# Antibody Fv variants against a bacterial antitoxin

Sequence of the target, a bacterial antitoxin: MQVDAINIDPEILSGTPVFKGTRVAVKTLFDYIGTGESLKDFLQDFPSVQEKQALDVLQFAGRVVVSEKILLDENSAR

Starting Fv, numbered sequentially along each chain: VH: QVQLVQSGAEVKKPGASVKVSCKASGYSLRVAYMHWVRQAPGQGLEWMGYILPFEDEIKYNEKFKGKATMTSDTSASTAYMELSSLRSDDTAVYYCARQVQPGIAFDYWGQGTTVTVSS VL: DIVMTQSPSTLSASVGDRVTITCKASQSISDDLAWYQQKPGKAPKLLISDADSLESGVPSRFSGSGSGTEFTLTISSLQPDDFATYFCQQYKSSSATFGQGTKLEIK

Computed backbone of the complex, before any changes:
């Protein structure tokens, strides 16, 4: 993973991907953004997460979502 | 700043019902867990359940299934807990508490609502 | 349900004393443990999360330790403002549970 902002440790939330140095699940960021809450509101509720960490994850996810390989694999699985 | 403000004290007769409110400010009620916790006079804290509004997820402690009903109104930033068929042993202080994510502690609590059930 | 057992139930101490309160879980909860302070007529106040993380604004004389099934809350030098009841709470399970409380009385 080229995103240093993510940590996976079985002792932290049973191996759920978290922001490095925190117990905040990466999924939680997407729960906020995906329901229309702002990045600012997320960072206020989760002050242990640095803005750069959240932006790095969002940018990485954006690259993954627009990847031709990922889009083709999802369509093929249907 | 995050704040949870609960409705005022209630005195009820056995068999009645009561609806306690918890108004949230300083964050979005929609995306966080709202827990309800009771404390009978001179007793410890007892978890009753939670609601997570954006997923319509509700979980009750089995002890309170059929007794408690948890709802929310995200447009009013308010969570509710209704207690039905009140008995004297439902006399307690009822707290709401925020949890921003599973595996994170309850960081903000309402001031509590005293419900007294007496004949 | 995960049972949380605190000891002692009541603790008498003098200003300046070092006090320790113990919380034991019936099964491993990793570090998913909080300590709360509650004064009469008030809501619980979060002191420590994740077993050992001090909440903002909480005096440094409070500390937590432990993992798995045994945890401690320590007050290194008791102050008059520390007279209260203390609760531990696990949040490993979505069905949270609390210890029965420890009443800290000033001798």
């Amino acid at each position: 993973m080229q995103v240093d902002a993510i940590n996976i440790d079985p002792e932290i939330l049973s191996g759920t991907p978290v922001f490095k140095g925190t117990r905040v699940a990466v999924k939680t960021l997407f729960d906020y953004i995906g329901t229309g809450e702002s990045l600012k509101d997320f960072l206020q509720d989760f002050p242990s997460v640095q803005e750069k960490q959240a932006l790095d994850v969002l940018q990485f996810a954006g690259r993954v979502v627009v990847s031709e390989k990922i889009l083709l694999d999802e369509n093929s699985a249907r | 700043q995050v704040q949870l403000v609960q409705s005022g004290a209630e005195v009820k007769k056995p068999g009645a019902s009561v609806k306690v409110s918890c108004k949230a400010s300083g964050y979005s009620l929609r995306v966080a867990y709202m827990h309800w916790v009771r404390q009978a006079p001179g007793q410890g804290l007892e978890w009753m359940g939670y609601i997570l509004p954006f997923e319509d997820e509700i979980k009750y402690n089995e002890k309170f299934k059929g007794k408690a009903t948890m709802t929310s109104d995200t447009s009013a930033s308010t969570a509710y807990m209704e207690l039905s068929s009140l008995r004297s042993d439902d006399t307690a202080v009822y707290y709401c508490a925020r949890q921003v994510q599973p595996g994170i502690a309850f960081d903000y609590w309402g001031q509590g609502t005293t419900v007294t059930v007496s004949s | 349900d995960i049972v949380m057992t605190q000891s002692p139930s009541t603790l008498s101490a003098s200003v300046g004393d070092r006090v320790t309160i113990t919380c034991k879980a019936s099964q491993s909860i990793s570090d998913d443990l909080a300590w709360y302070q509650q004064k009469p007529g008030k809501a619980p106040k979060l002191l420590i999360s994740d077993a050992d993380s001090l909440e903002s604004g909480v005096p440094s004389r409070f500390s937590g330790s432990g993992s798995g099934t045994e945890f401690t809350l320590t007050i290194s030098s008791l102050q008059p403002d520390d007279f209260a009841t203390y609760f531990c709470q696990q949040y490993k399970s979505s069905s949270a549970t609390f210890g029965q409380g420890t009443k800290l009385e000033i001798k």

All structures were modeled, and every effect on binding is a prediction rather than a measurement.

## 1. Heavy-chain Q101W

Heavy-chain Q101W replaced a CDR-H3 glutamine that hydrogen-bonded to target T28 and the backbone of R23 and A25, and lay against V24, A25 and F46. Predicted binding strength shrank sharply, and the starting design remained the current lead. The variant could not be placed reliably on the target. Tryptophan probably lacked both the shape and the polar groups to reproduce the amide's bonds.

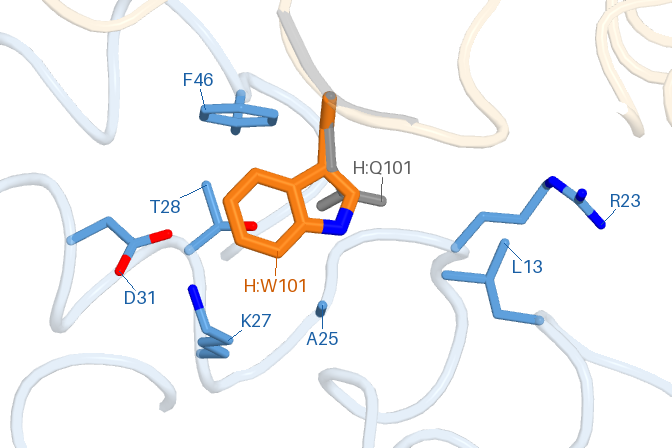
Heavy-chain Q101W overlaid on the earlier pose, with the old side chain gray, the new one orange and target residues, including R23, A25 and T28, blue. These views use one predicted model apiece and draw its polar contacts as dashes; the description keeps to bonds found in a majority of the models.

## 2. Heavy-chain V100L

Heavy-chain V100L lengthened a CDR-H3 side chain that rested on target F46. The computed verdict was beneficial, and this design became the current lead. Leucine reached both D45 and F46 of the target, although heavy-chain R98 lost its salt bridge to D45. Broader nonpolar contact plausibly outweighed that loss.

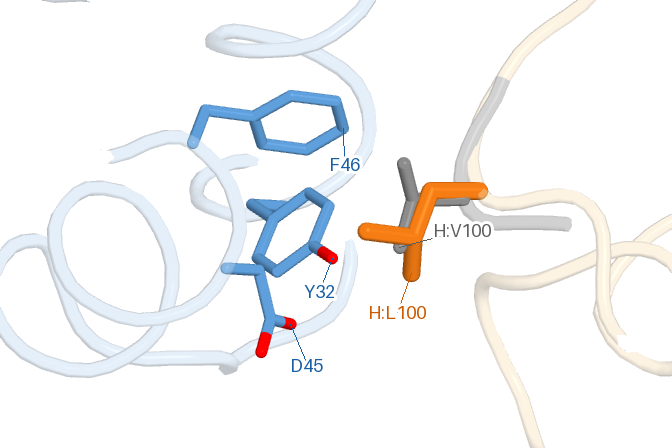
Heavy-chain V100L with target Y32, D45 and F46.

## 3. Heavy-chain I104L

Heavy-chain I104L changed a CDR-H3 residue that only grazed target R23 and F46. Judged against the current lead, the modeled hold was neither firmer nor looser, and the replacement was set aside. Leucine made the same marginal contacts, as might be expected of an isomer, while light-chain K92 lost a hydrogen bond to target S14 at no apparent cost.

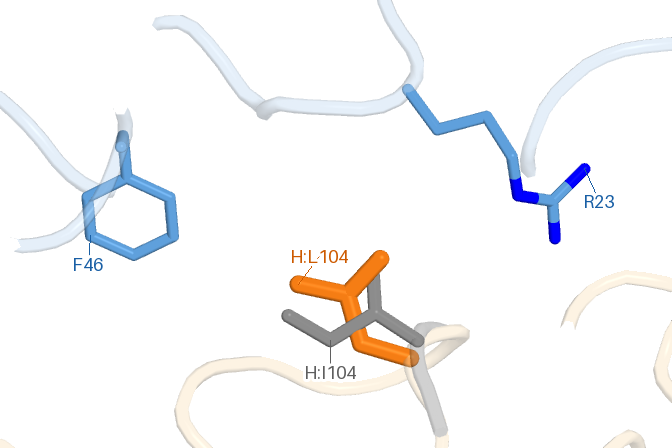
Heavy-chain I104L with target R23 and F46.

## 4. Heavy-chain S28Y

Heavy-chain S28Y put an aromatic ring in place of a CDR-H1 serine that hydrogen-bonded to target E37. According to the model, it likely diminished binding severely, and it was dropped. No dependable pose emerged, so the cause was uncertain, but tyrosine may have been too bulky for this site.

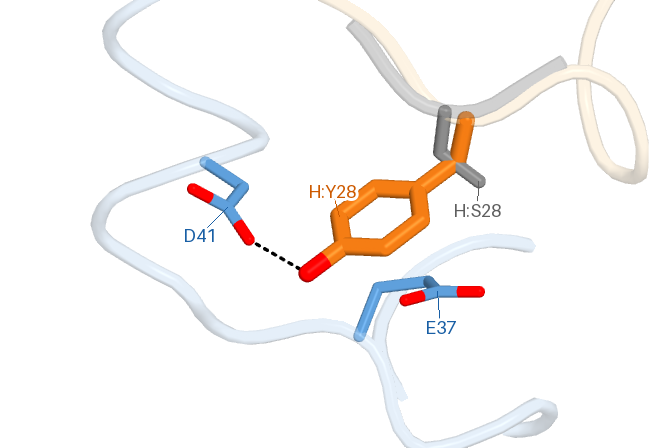
Heavy-chain S28Y with target E37 and D41.

## 5. Heavy-chain F54L and L100V

Heavy-chain F54L removed a CDR-H2 ring lying against target D31 and T35, while L100V shortened the side chain touching target D45 and F46. The design was expected to bind less tightly than the current lead and was not kept.

Heavy-chain L54 retained both partners, but V100 touched only F46. Heavy-chain R98 regained its salt bridge to target D45, heavy-chain I104 settled against F46, and light-chain K92 lost its bond to target S14. Reversing the gain of design 2 could explain the decline, leaving the effect of F54L unresolved.

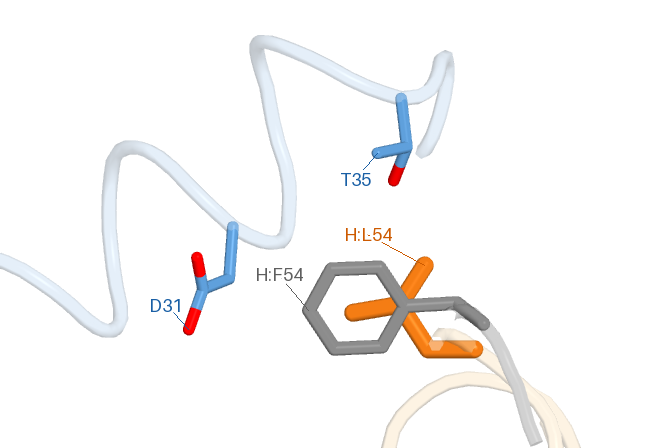
Heavy-chain F54L with target D31 and T35.

## 6. Heavy-chain E55K

Heavy-chain E55K reversed the charge of a CDR-H2 glutamate that formed a salt bridge with target K27 but sat near the acidic target D31. Predicted binding strength grew, making this design the current lead.

Lysine traded the repulsion from D31 for an unfavorable approach to K27, so local contacts did not readily explain the gain. Elsewhere, heavy-chain R30 added a hydrogen bond to target T35 and closer contact with E37. A more positive binder may also have suited this largely acidic part of the target.

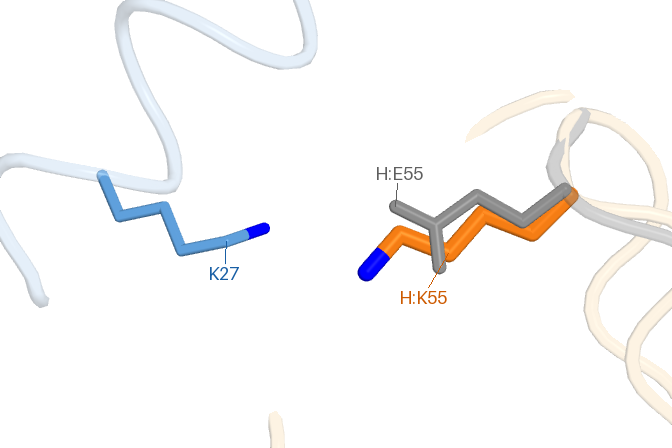
Heavy-chain E55K with target K27.

## 7. Heavy-chain L100W

Heavy-chain L100W enlarged the CDR-H3 residue seated against target D45 and F46. The replacement was predicted to be strongly detrimental, and leucine was retained. Modeling gave no trustworthy arrangement of the complex. Together with the valine designs, this suggested a site with room for leucine but not for a rigid double ring.

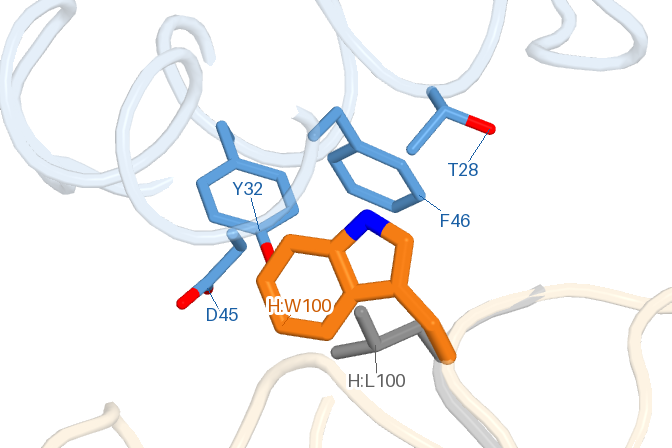
Heavy-chain L100W overlaid on the earlier pose, with target T28, Y32, D45 and F46.

## 8. Heavy-chain V31L and I104L

Heavy-chain V31L extended a CDR-H1 residue touching target Y32 and E37, and I104L again altered the slight contact with target R23 and F46. The modeled hold was firmer than that of the current lead, and both replacements were carried forward.

Heavy-chain L31 additionally reached target D31, while L104 stayed peripheral. Heavy-chain R30 and Q101 lost packing against target E37 and F46, respectively. Since I104L alone had been neutral in an earlier background, the longer reach at position 31 was the likelier cause.

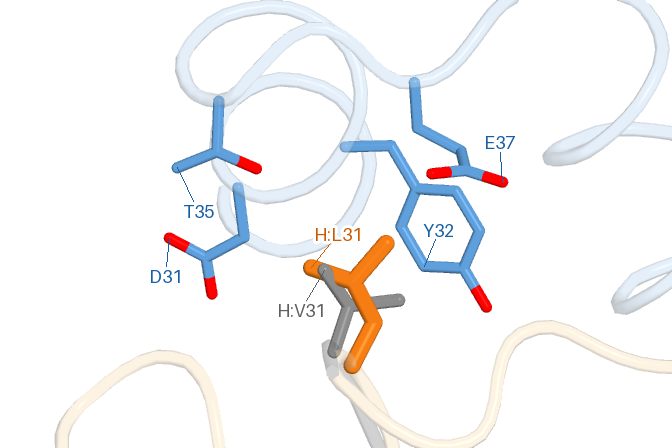
Heavy-chain V31L with target D31, Y32, T35 and E37.

## 9. Heavy-chain Y27F and L29F

In CDR-H1, heavy-chain Y27F removed the hydroxyl from a residue that brushed target D45, and L29F enlarged one with no persistent target contact. The model indicated that the pair likely enhanced binding, and the design became the current lead.

Neither phenylalanine gained a target contact, but heavy-chain S28 now lay against target Y32, and heavy-chain R30 against E37. The effect may have come indirectly through the shape of the loop, and it could not be assigned to either replacement alone.

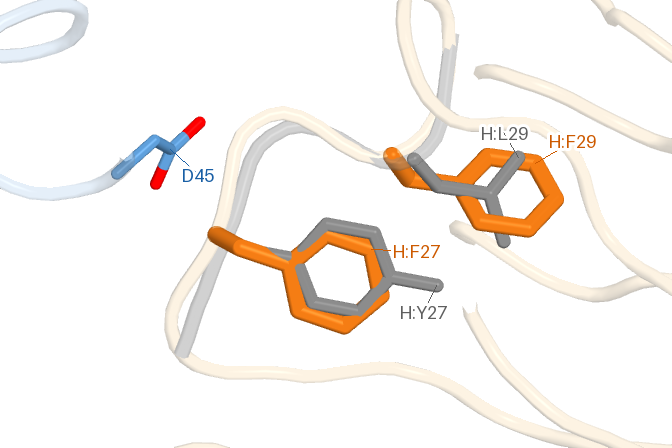
Heavy-chain Y27F and L29F with target D45.

## 10. Heavy-chain R30Q and L31D

Heavy-chain R30Q removed a CDR-H1 arginine that hydrogen-bonded to target T35 and formed a salt bridge with E37. Heavy-chain L31D replaced the leucine touching target D31, Y32 and E37. The variant was expected to bind far less tightly than the current lead and was discarded. Its position on the target could not be established. Losing a positive charge and adding a negative one beside two target carboxylates probably created repulsion.

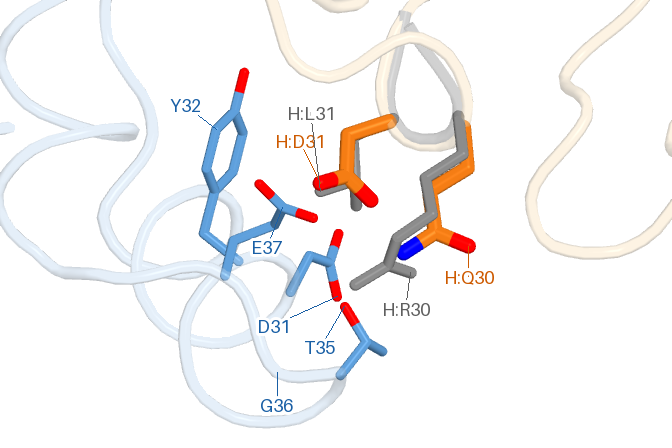
Heavy-chain R30Q and L31D overlaid on the earlier pose, with target D31, Y32, T35 and E37.

## 11. Heavy-chain Q101Y

Heavy-chain Q101Y replaced the glutamine bonded to target T28 and the backbone of R23 and A25. Computed binding strength fell steeply, and the current lead stood. As with tryptophan, no reliable pose was found. Glutamine offers a hydrogen-bond donor and acceptor on a slim, flexible side chain, an arrangement that neither aromatic residue seemed able to mimic.

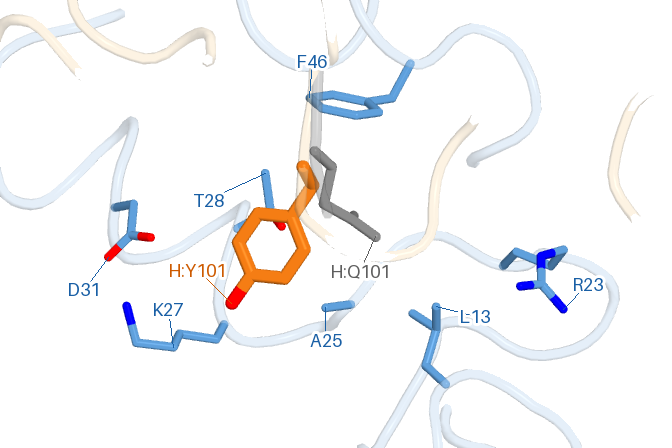
Heavy-chain Q101Y with target residues including R23, A25, T28 and F46.

## 12. Heavy-chain S28Y and light-chain K92R

Heavy-chain S28Y replaced a serine that by now touched target Y32 and hydrogen-bonded to E37 and D45. Light-chain K92R changed a CDR-L3 lysine that skimmed target S14. The computed verdict was strongly detrimental, and neither was kept.

Light-chain R92 bonded to S14, and the tyrosine bonded to target T35, but the serine's side-chain bonds disappeared. Heavy-chain R30 also lost a hydrogen bond to T35, along with its packing and salt bridge at E37. Given design 4, the tyrosine was the probable cause, perhaps by crowding out R30.

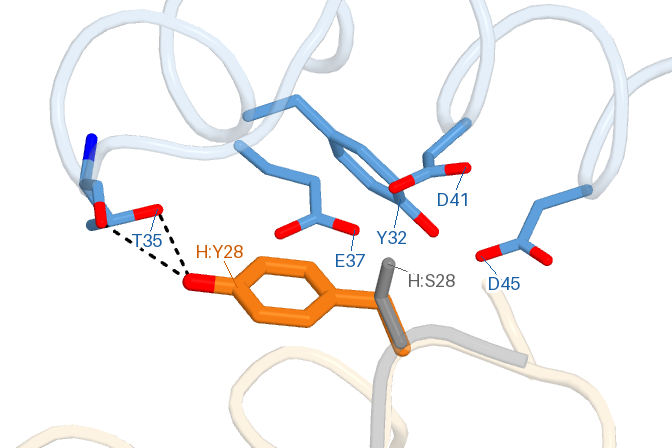
Heavy-chain S28Y with target Y32, T35, E37 and D45.

## 13. Heavy-chain P102E and L104I

In CDR-H3, heavy-chain P102E replaced a proline in faint contact with target L13, and L104I changed a leucine now resting on target R23 and F46. The predicted hold matched that of the current lead, which was retained. The glutamate stayed at the fringe of L13, the isoleucine only grazed its partners, and heavy-chain Q101 regained contact with F46. These small shifts may have offset one another.

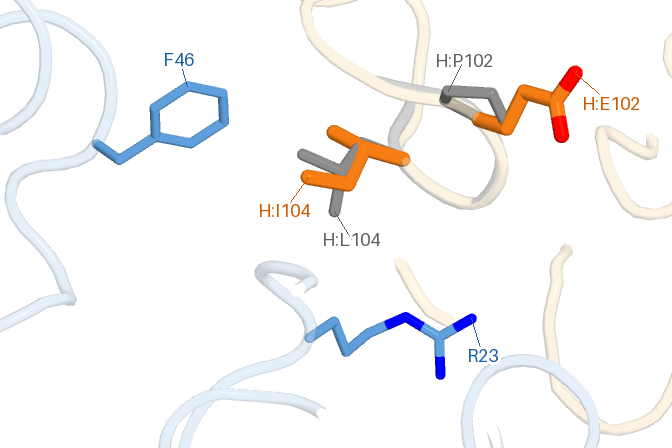
Heavy-chain P102E and L104I with target R23 and F46.

## 14. Heavy-chain G26A and S28A

Heavy-chain G26A added a methyl group to a CDR-H1 residue bordering target Q44 and D45, and S28A removed the hydroxyl bonded to target E37 and D45. By the model's account, the pair likely had no effect on binding, and it was not adopted. Heavy-chain A28 still touched target Y32 and E37 and kept the backbone bond to D45. Small size therefore appeared to matter more here than the hydroxyl.

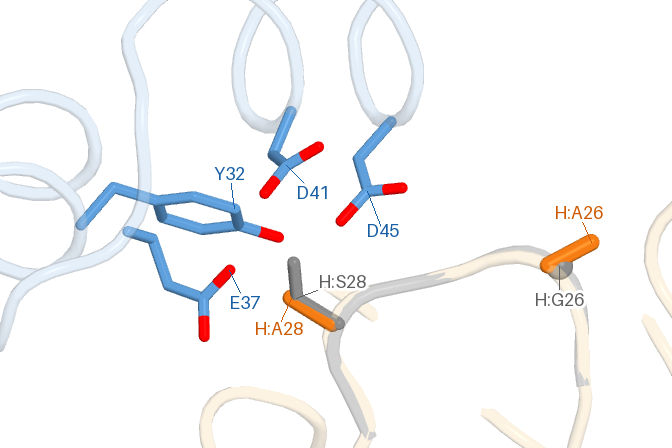
Heavy-chain G26A and S28A with target Y32, E37, D41 and D45.

## 15. Heavy-chain R30T and L104G

Heavy-chain R30T replaced the arginine engaging target T35 and E37, and L104G removed the side chain lying against target R23 and F46. The design was predicted to bind much less tightly than the current lead and was rejected.

Neither new residue maintained contact with the target. Heavy-chain G103 lost its backbone bond to R23, and the packing of heavy-chain Q101 shifted from target A25 to F46. Weakening two loops at once probably caused the drop, although their shares could not be separated.

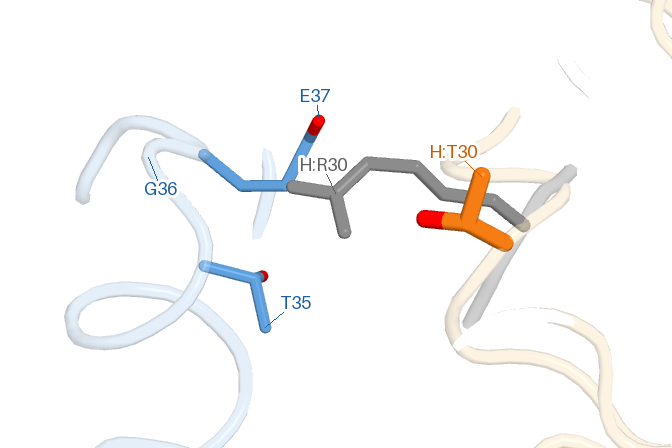
Heavy-chain R30T with target T35, G36 and E37.

## 16. Heavy-chain L31N

Heavy-chain L31N placed a polar amide where leucine touched target D31, Y32 and E37. Predicted binding strength persisted, and the current lead was unchanged. Asparagine kept the Y32 contact and hydrogen-bonded to target T35. Heavy-chain S28 lost a bond to target D45, and heavy-chain R30 lost one to T35 as well as its packing against E37. The new bond, from a side chain about as long as leucine, may have compensated.

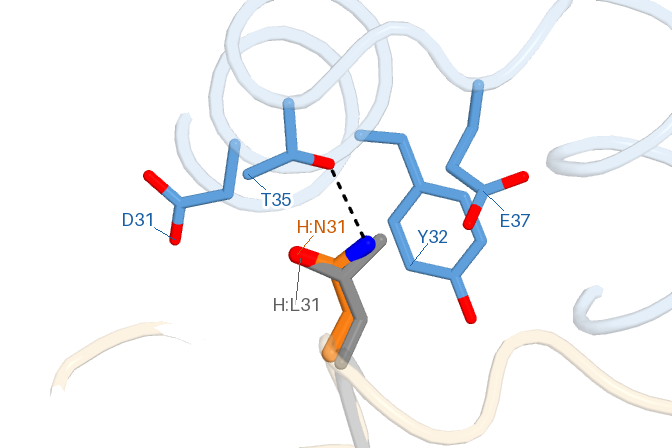
Heavy-chain L31N with target D31, Y32, T35 and E37.

## 17. Heavy-chain L31W and G103E

Heavy-chain L31W enlarged the leucine beside target D31, Y32 and E37, and G103E added an acidic side chain to the CDR-H3 glycine whose backbone bonded to target R23. The pair was computed to be highly detrimental and was discarded.

Tryptophan lay against target D31, Y32 and T35 and bonded to T35, while glutamate touched target L13 but lost the R23 bond. Heavy-chain R30 and F54 lost packing against target E37 and D31, respectively. Crowding by the ring, distortion of CDR-H3 or both could have been responsible.

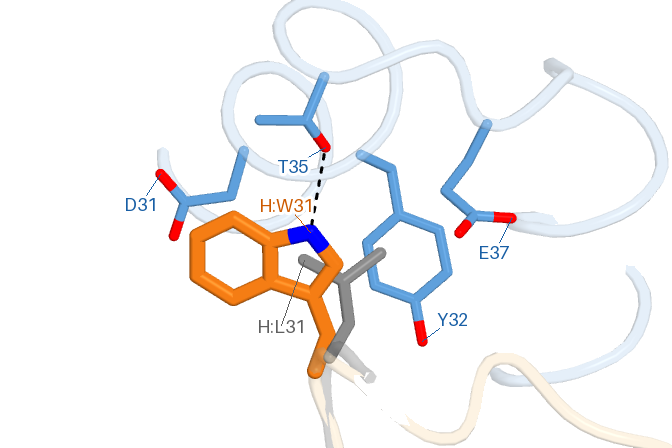
Heavy-chain L31W with target D31, Y32, T35 and E37.

## 18. Heavy-chain G26Q

Heavy-chain G26Q gave a long polar side chain to the glycine lightly touching target Q44 and D45. Against the current lead, the modeled hold was neither firmer nor looser, and the replacement was left out. Glutamine merely brushed D45, suggesting a tolerant position at the edge of the interface.

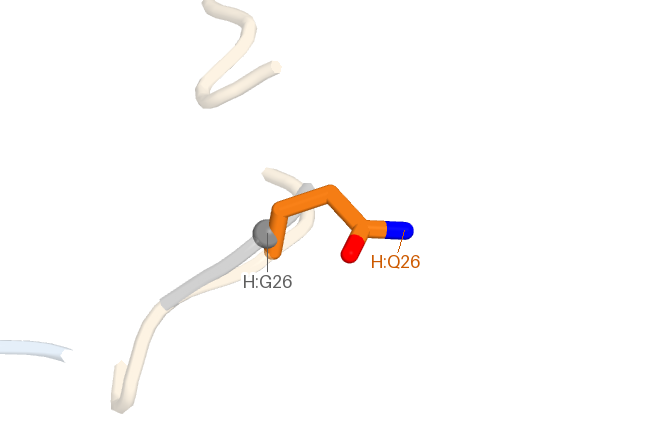
Heavy-chain G26Q, with no target residue near enough to be drawn.

## Final design and target preferences

Design 9 was the best overall, with a confidently modeled interface and far better predicted binding than the starting Fv. It carried heavy-chain Y27F, L29F, V31L, E55K, V100L and I104L, with no light-chain changes.

Final sequence: VH: QVQLVQSGAEVKKPGASVKVSCKASGFSFRLAYMHWVRQAPGQGLEWMGYILPFKDEIKYNEKFKGKATMTSDTSASTAYMELSSLRSDDTAVYYCARQLQPGLAFDYWGQGTTVTVSS VL: DIVMTQSPSTLSASVGDRVTITCKASQSISDDLAWYQQKPGKAPKLLISDADSLESGVPSRFSGSGSGTEFTLTISSLQPDDFATYFCQQYKSSSATFGQGTKLEIK

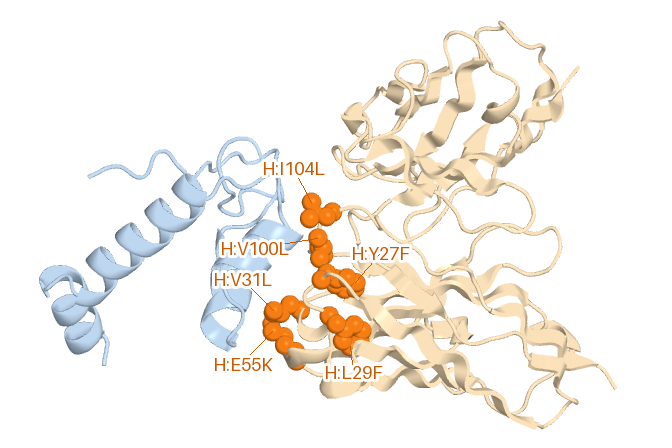
The final complex, with the target pale blue, the binder pale orange and side chains that differ from the start as orange spheres.

In CDR-H3, the predictions favored glutamine at heavy-chain 101, bonding to target T28 and the nearby backbone, and leucine at heavy-chain 100, covering target D45 and F46. The best designs also kept heavy-chain G103 for its backbone bond to target R23, with either leucine or isoleucine tolerated at heavy-chain 104. Light-chain D32 and D50 formed salt bridges with R23 but were never varied.

Around target Y32, T35 and E37, the predictions favored a small residue at heavy-chain 28, arginine at 30 and a medium-sized, uncharged residue at 31, although the arginine was only ever replaced alongside another residue. They also favored the phenylalanine pair at heavy-chain 27 and 29, and lysine over glutamate at heavy-chain 55, beside the contact of F54 with target D31 and T35.

The models argued against large aromatic residues at heavy-chain 28, 100 and 101. They also disfavored combinations that made CDR-H1 more acidic near target D31 and E37, or that broke the CDR-H3 backbone bond to target R23.